Nanobody mutants against a DUF1799 domain-containing protein

The target was a DUF1799 domain-containing protein from Alcaligenaceae.

Target sequence: MWPENLPTFEAFIALSHCWTWVAPAMGRPVRVGIPSAEIESTLRLLRVKRRVRREMFIELRAMERAALEVFESNE

Starting nanobody, numbered sequentially like the target: EVQLVESGGGLVQPGGSLRLSCAASGFTISNYPMSWVRQAPGKGLEWIGVILIGGYTFYNPSLKSLVTISRDNSKNTLYLQMNSLRAEDTATYYCARDSIESYLPGRWETDIWGQGTTVTVSS

Computed backbone of the complex, before any changes:
Amino acid sequence: MWPENLPTFEAFIALSHCWTWVAPAMGRPVRVGIPSAEIESTLRLLRVKRRVRREMFIELRAMERAALEVFESNE
Amino acid sequence: EVQLVESGGGLVQPGGSLRLSCAASGFTISNYPMSWVRQAPGKGLEWIGVILIGGYTFYNPSLKSLVTISRDNSKNTLYLQMNSLRAEDTATYYCARDSIESYLPGRWETDIWGQGTTVTVSS
């Protein structure tokens, strides 16, 4: 078992194309977050049970925050 | 030079508890996902858990009730608390720095491994 096999991690990877980007007037576009609607629809499509959805949403936001810190230091 | 050094292993009786330490040098642990991994004699690697850059933890579901990962950023040190140890928990325990790109590609990747510390659970 590795982290990419956890249900939350699988969902996070499935959301990899759903990041919101903003483009400053000068500079490269940066990621700012994943819309809640994309998370909701992804969890529904993956048939995540209702009781687990709240926990997975919290975990996805924790992963999003961690990723943004990496993007900010690298982008 | 980037380095991870595990310590705290040894002989412990079944039902006992043990806390392992992983001292990091050459980088700041709070800037990377950090994992614990173990390898029992004659077996493959088993992932135990990870602490994310923001401090949130994920665990191997089979071990979740037995382990807790934490870190002390002032000491640049990662910890693994293990409780209710059993003979099957006998293994070499490694700390690992995971790639910051693990959030990007589709696979979890590890950059740096420690040398390991051995835990023996025996009556």
């Amino acid at each position: 078992m590795w982290p990419e096999n956890l249900p939350t991690f699988e969902a996070f990877i499935a959301l990899s194309h759903c990041w919101t980007w903003v483009a400053p007037a000068m500079g490269r576009p940066v990621r700012v977050g994943i819309p809640s609607a994309e998370i909701e629809s992804t969890l529904r499509l993956l048939r995540v049970k209702r009781r687990v959805r709240r926990e997975m949403f919290i975990e996805l936001r924790a992963m999003e925050r961690a990723a943004l810190e990496v993007f900010e230091s690298n982008e | 030079e980037v380095q991870l050094v595990e310590s705290g292993g040894g002989l412990v009786q079944p039902g006992g508890s043990l806390r392992l330490s992983c001292a990091a040098s050459g980088f700041t642990i709070s800037n990377y996902p950090m994992s614990w991994v173990r390898q029992a004699p004659g077996k493959g690697l088993e992932w135990i858990g990870v602490i994310l850059i923001g401090g949130y933890t994920f665990y191997n579901p089979s071990l979740k009730s037995l382990v807790t990962i934490s870190r002390d950023n002032s000491k640049n040190t990662l910890y693994l608390q293990m409780n209710s140890l059993r003979a099957e928990d006998t293994a070499t325990y490694y700390c690992a720095r995971d790639s910051i790109e693990s959030y990007l590609p589709g696979r979890w990747e590890t950059d740096i491994w420690g040398q390991g510390t051995t835990v023996t659970v025996s009556s």

Every structure and every effect on binding described here was computationally predicted, and none was measured.

1. The first mutant combined Y56H and F58N in the nanobody's CDR2. Y56 had rested against target E59 and A62, and F58 against target L6, T8, E59 and M63. The pair was predicted to impair binding severely, leaving the starting design as the incumbent. No reliable complex emerged, perhaps because smaller, more polar side chains covered this patch poorly.

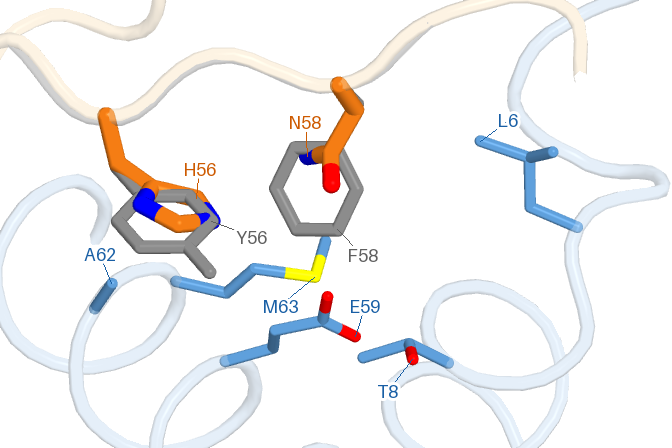
Y56H and F58N overlaid on the earlier pose near target L6, T8, E59, A62 and M63, with old side chains gray, new ones orange and target residues blue. Dashes in these pictures mark polar contacts in a single prediction; some don't hold up in repeat predictions, and the text doesn't count them.

2. G54D added a side chain to a CDR2 glycine that only grazed target A66. The mutant ranked far lower and was dropped. Its placement was uncertain, but the site may lack room for a carboxylate, or the loop may need glycine's backbone freedom.

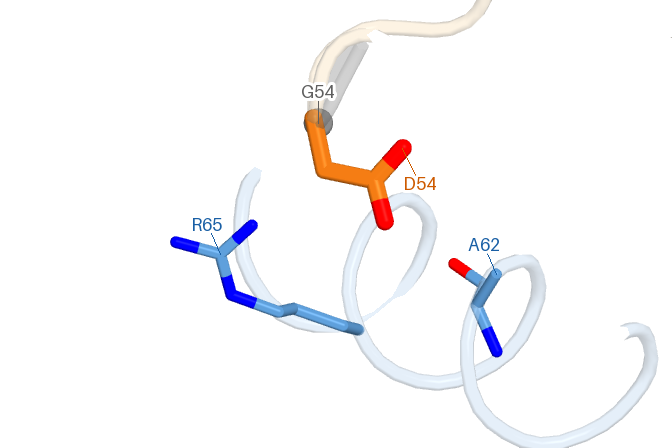
G54D overlaid on the earlier pose near target A62 and R65.

3. L52I moved the branch point of a CDR2 side chain that touched target M63. It was predicted to boost binding greatly, and the mutant became the incumbent. I52 reached both A62 and M63, while binder I53 gained target A66 and binder Y56 gained target I58. Since size was unchanged, isoleucine's shape probably seated the loop better against the helix.

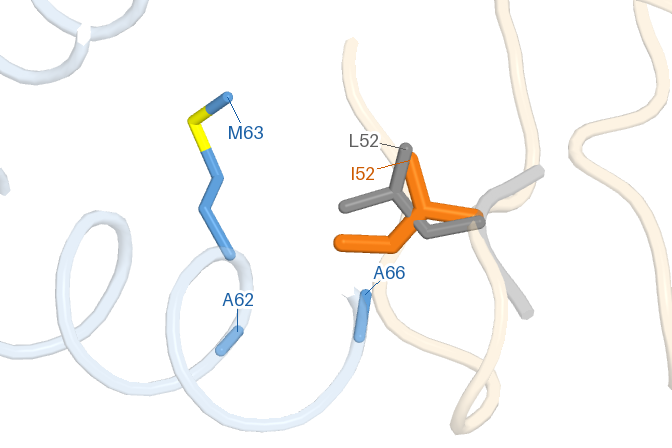
L52I with target A62, M63 and A66.

4. Y56N and F58W replaced the tyrosine lying on target I58, E59 and A62 and the phenylalanine now contacting target L6, T8, F9, E59 and M63. Together they were predicted to be strongly deleterious, and neither was kept. No dependable binding mode was found. An indole may have been too large at 58, though the mutations' effects could not be separated.

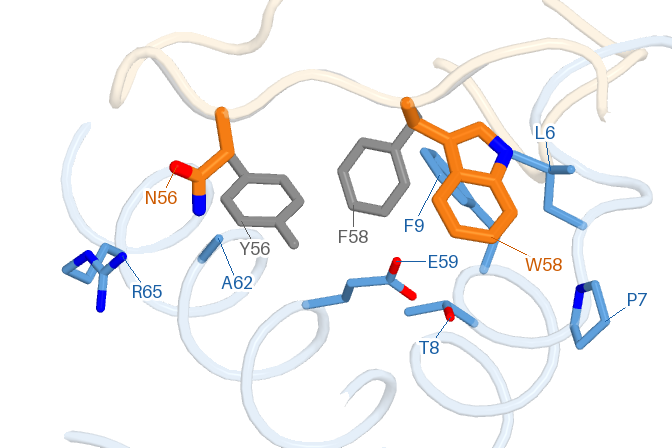
Y56N and F58W overlaid on the earlier pose near target L6, T8, F9, E59 and A62.

5. Y103F and W108F altered CDR3. Y103 had lain along target A66, A67 and V70, while W108 covered target P3 and F9 and made a backbone hydrogen bond to E4. This mutant ranked far below the incumbent. It could not be placed reliably, suggesting that aromatic character alone was insufficient at one or both positions.

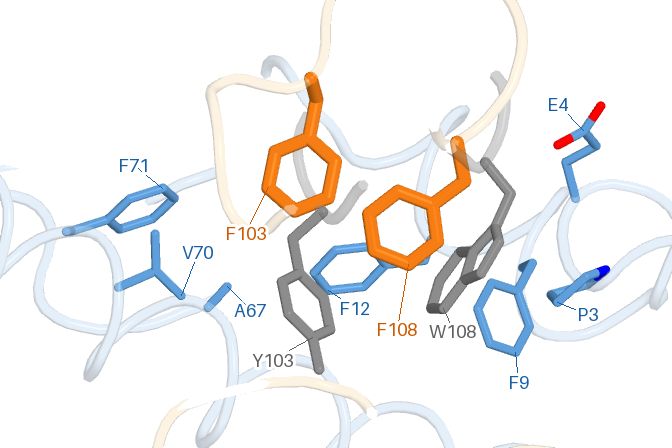
Y103F and W108F overlaid on the earlier pose near target P3, E4, F9, A67 and V70.

6. W108I changed only the tryptophan over target P3 and F9. It was predicted to diminish binding sharply and was discarded. No convincing complex remained. This single mutation showed that the position mattered in itself, probably because a compact aliphatic group could not replace the broad indole face.

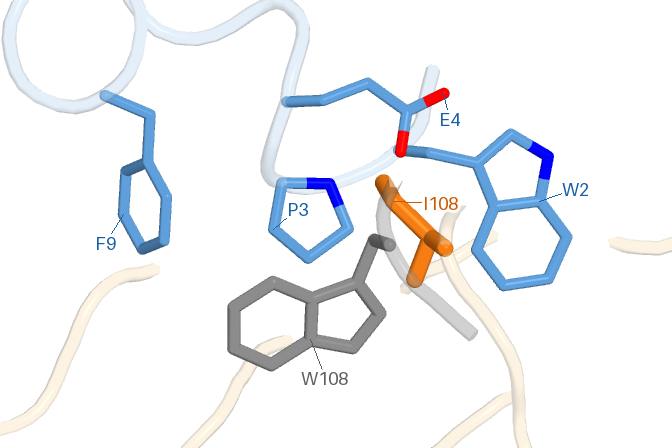
W108I overlaid on the earlier pose near target W2, P3, E4 and F9.

7. Y56F, Y103F and W108Y exchanged the rings that met the target around A62, A67 and F9, respectively. The combination ranked far lower, and the incumbent stood. There was no trustworthy geometry to interpret, although loss of W108 was again a plausible cause.

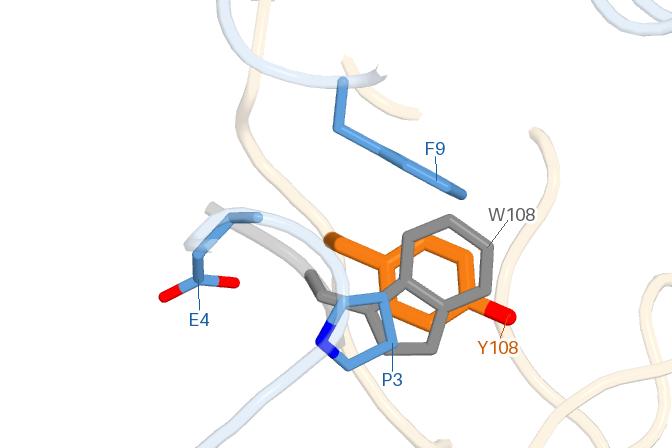
W108Y overlaid on the earlier pose near target P3, E4 and F9.

8. I53N and G106V replaced an isoleucine touching target A66 and E69 and a glycine just within reach of target I13. They were predicted to impair binding greatly and were not retained. N53 hydrogen-bonded to E69 and the A66 backbone, and V106 met target S16 and W19. However, the nanobody shifted, and its framework residues V37 and P61 lost target W2 and M1, respectively, while its F58 lost target L6. The new contacts apparently did not repay that displacement.

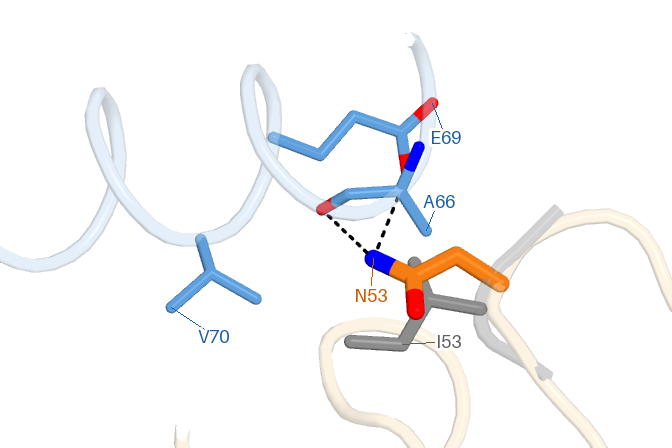
I53N with target A66, E69 and V70.

9. I53F alone put a ring in place of the isoleucine against target A66 and E69. The mutant ranked far lower and was set aside. Its binding mode was unresolved, but the bulkier ring may have fitted poorly against the helix.

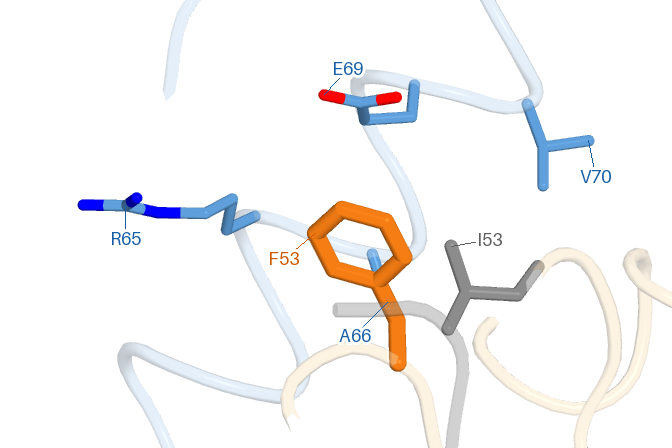
I53F with target R65, A66, E69 and V70.

10. I53D and Y56R introduced charges where the binder had touched target A66 and E69, and target I58, E59 and A62. The pair was predicted to be highly deleterious and was dropped. No credible complex resulted. Repulsion between binder D53 and target E69 was one possible contributor.

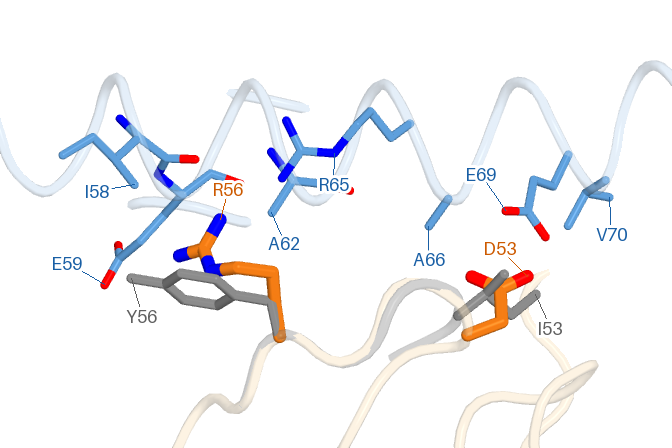
I53D and Y56R overlaid on the earlier pose near target I58, E59, A62, A66 and E69.

11. I100P and Y103I changed two CDR3 residues that shared target V70, with Y103 also covering A66 and A67. They were predicted to improve binding, giving a new incumbent. P100 only brushed V70, but I103 kept A66 and A67 and added target F9 and M63, while binder P105 gained target I13. Isoleucine may have fitted better between the helices, and proline may have stiffened the loop, but neither was tested alone.

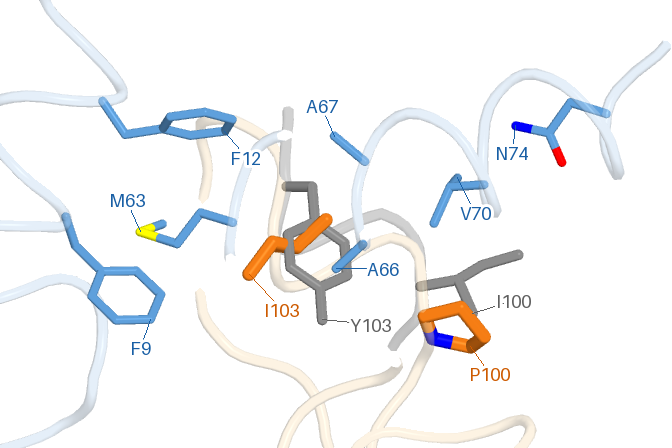
I100P and Y103I with target F9, M63, A66, A67 and V70.

12. I52L, I53F and I103F replaced three isoleucines along the target helix from A62 to E69, the last also touching target F9. The mutant ranked far lower, so all three isoleucines stayed. F103 kept the same partners and F53 added target V70, but L52 made only glancing contact, binder F58 lost target T8 and F9, and binder W47 lost target M1. Given the earlier single mutations at 52 and 53, the damage probably arose in CDR2.

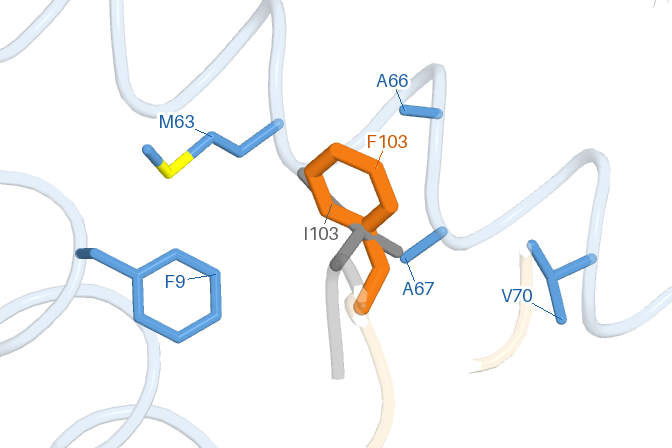
I103F with target F9, M63, A66, A67 and V70.

13. Y56F, P105S and R107K came next. Y56 had contacted target I58, E59 and A62, P105 had leaned on target I13, and R107 had skimmed target E4. The set was predicted to be beneficial, and this mutant became the incumbent. F56 kept tyrosine's partners, suggesting that the hydroxyl was dispensable, while S105 and K107 touched the target only lightly. Binder E101 gained a hydrogen bond to target N74, and binder I103 traded target F9 and A66 for F12. A resettled CDR3 may have helped, though no single mutation could be credited.

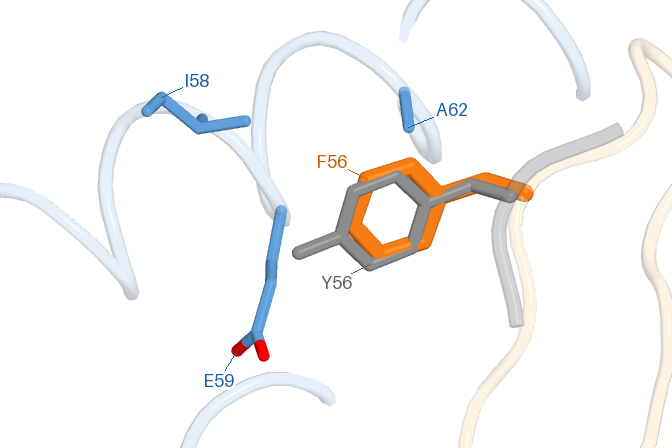
Y56F with target I58, E59 and A62.

14. F56K put a flexible, positive side chain in place of the ring on target I58, E59 and A62. It was predicted to be roughly neutral, and the incumbent was retained. K56 kept only A62, which binder I52 no longer contacted. Attraction to the acidic target surface may have offset the lost packing, although no salt bridge from K56 appeared.

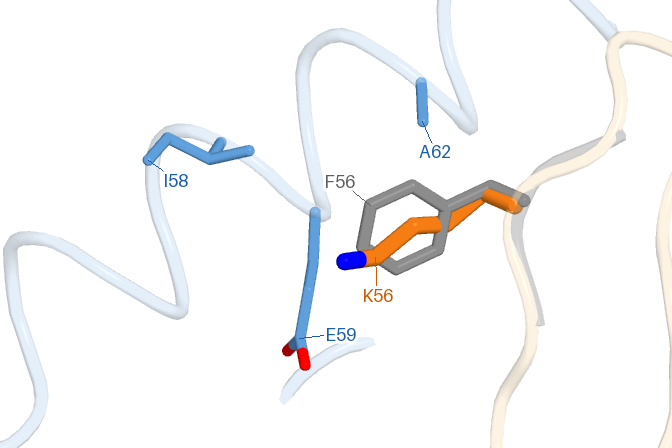
F56K with target I58, E59 and A62.

15. I52V, F56L and L104G all shrank side chains. I52 had touched target A62 and M63, F56 target I58, E59 and A62, and L104 target A67, V70 and F71. The mutations were predicted to diminish binding greatly and were discarded. V52 had no stable partner, L56 lost I58, G104 scarcely reached the helix, and binder I53 lost target A66. Thinner hydrophobic packing in both loops was the likely cause.

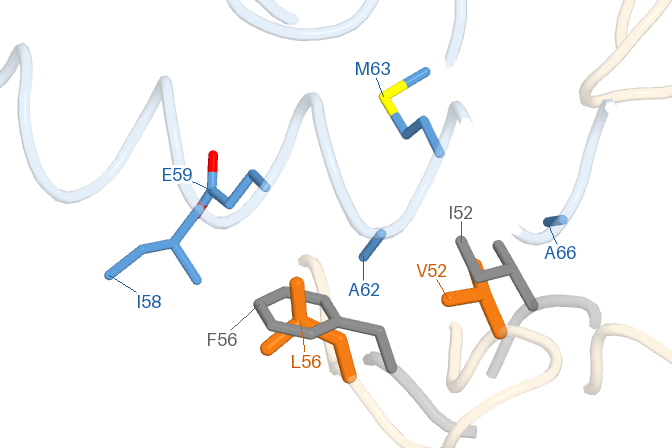
I52V and F56L with target I58, E59, A62, M63 and A66.

16. I103W and W108N replaced the isoleucine against target F12, M63 and A67 and the tryptophan at target P3, E4 and F9. This mutant ranked far below the incumbent. W103 added target W2, F9 and A66, but N108 moved to target M1 and W2 without the E4 hydrogen bond, and binder F58 lost target L6. Wider contact at 103 apparently could not make up for those losses.

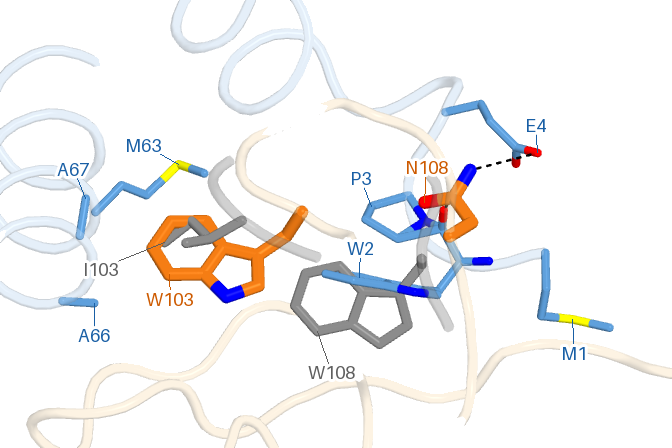
I103W and W108N with target M1, W2, P3, E4, M63, A66 and A67.

17. F56W, F58R and L104W changed the ring beside target A62, the ring spanning target L6, T8, F9, E59 and M63, and the leucine on target A67, V70 and F71. They were predicted to impair binding severely, and none was kept. The nanobody could not be positioned with confidence. A charge in the largely nonpolar site at 58, or crowding by either tryptophan, could have been responsible.

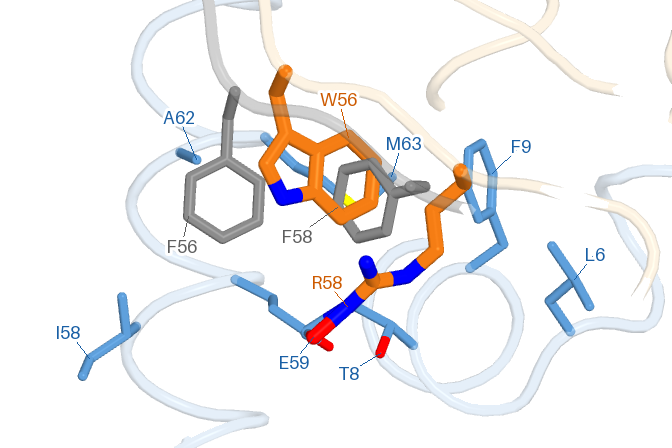
F56W and F58R with target L6, T8, F9, I58, E59, A62 and M63.

18. F56E and K107A removed the ring on target I58, E59 and A62 and a lysine at the fringe of target E4. The mutant ranked far lower and was dropped. The nanobody shifted, E56 held only A62, binder I52 lost that residue, and A107 made no lasting contact. Both mutations made the binder more negative near target glutamates, so unfavorable electrostatics was a reasonable inference, consistent with the tolerance of lysine at 56.

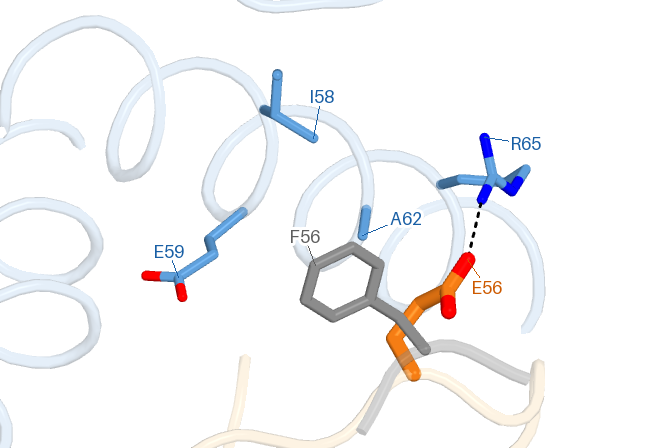
F56E with target I58, E59, A62 and R65.

19. I103V and W108Q shortened the side chain on target F12, M63 and A67 and replaced the indole over target P3 and F9 with an amide. The pair was predicted to be strongly deleterious, leaving the incumbent in place. No well-defined complex emerged, plausibly because CDR3 had lost too much nonpolar surface.

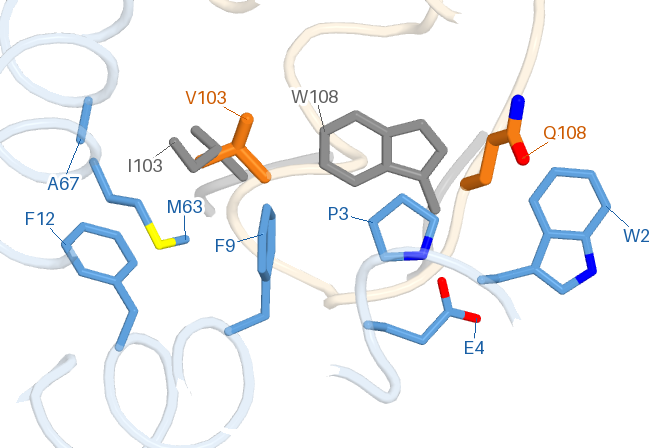
I103V and W108Q overlaid on the earlier pose near target P3, E4, F9, F12, M63 and A67.

The best design overall was mutant 13, which carried L52I, Y56F, I100P, Y103I, P105S and R107K. It ranked far higher than the start, and its interface was predicted with confidence.

Final sequence: EVQLVESGGGLVQPGGSLRLSCAASGFTISNYPMSWVRQAPGKGLEWIGVIIIGGFTFYNPSLKSLVTISRDNSKNTLYLQMNSLRAEDTATYYCARDSPESILSGKWETDIWGQGTTVTVSS

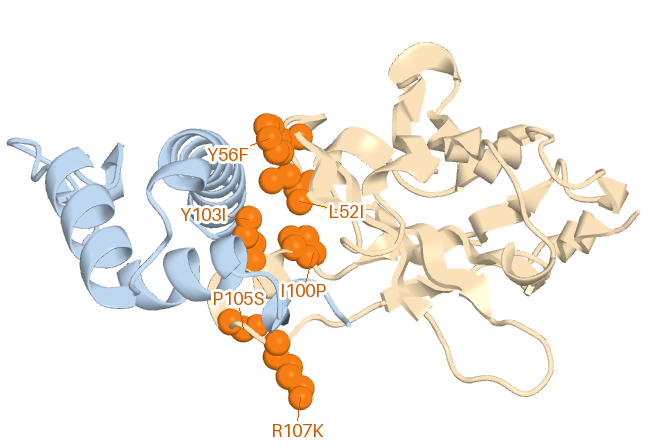
The final complex, with the target pale blue, the nanobody pale orange and side chains that differ from the start as orange spheres.

The predictions favored closely fitted hydrophobic side chains along the target helix from I58 to F71. In CDR2, that meant isoleucine at 52 against target A62 and M63, isoleucine at 53 against target A66 and E69, and glycine at 54. In CDR3, the best design used I103 between the target helices, alongside P100, and L104 over target A67, V70 and F71, although these positions were only ever mutated in combinations.

Toward the target's N-terminus, the predictions favored keeping binder W108 over P3 and F9, with its backbone bond to E4. Binder F58 bridged this region to target M63, and every mutant lacking it ranked far lower, though each carried other mutations. Framework L45, W47, N60 and P61 covered target M1, W2, P3 and L6. Polar links lay at the edges, from binder K64 to target E55 and from binder E101 to target N74, and were not tested directly.

Binder position 56 was more permissive, accepting phenylalanine or lysine. The predictions argued against replacing W108, adding acidic residues to CDR2, putting phenylalanine at 53 or trimming several hydrophobic contacts at once. They also disfavored mutants that gained new contacts while loosening the hold of F58.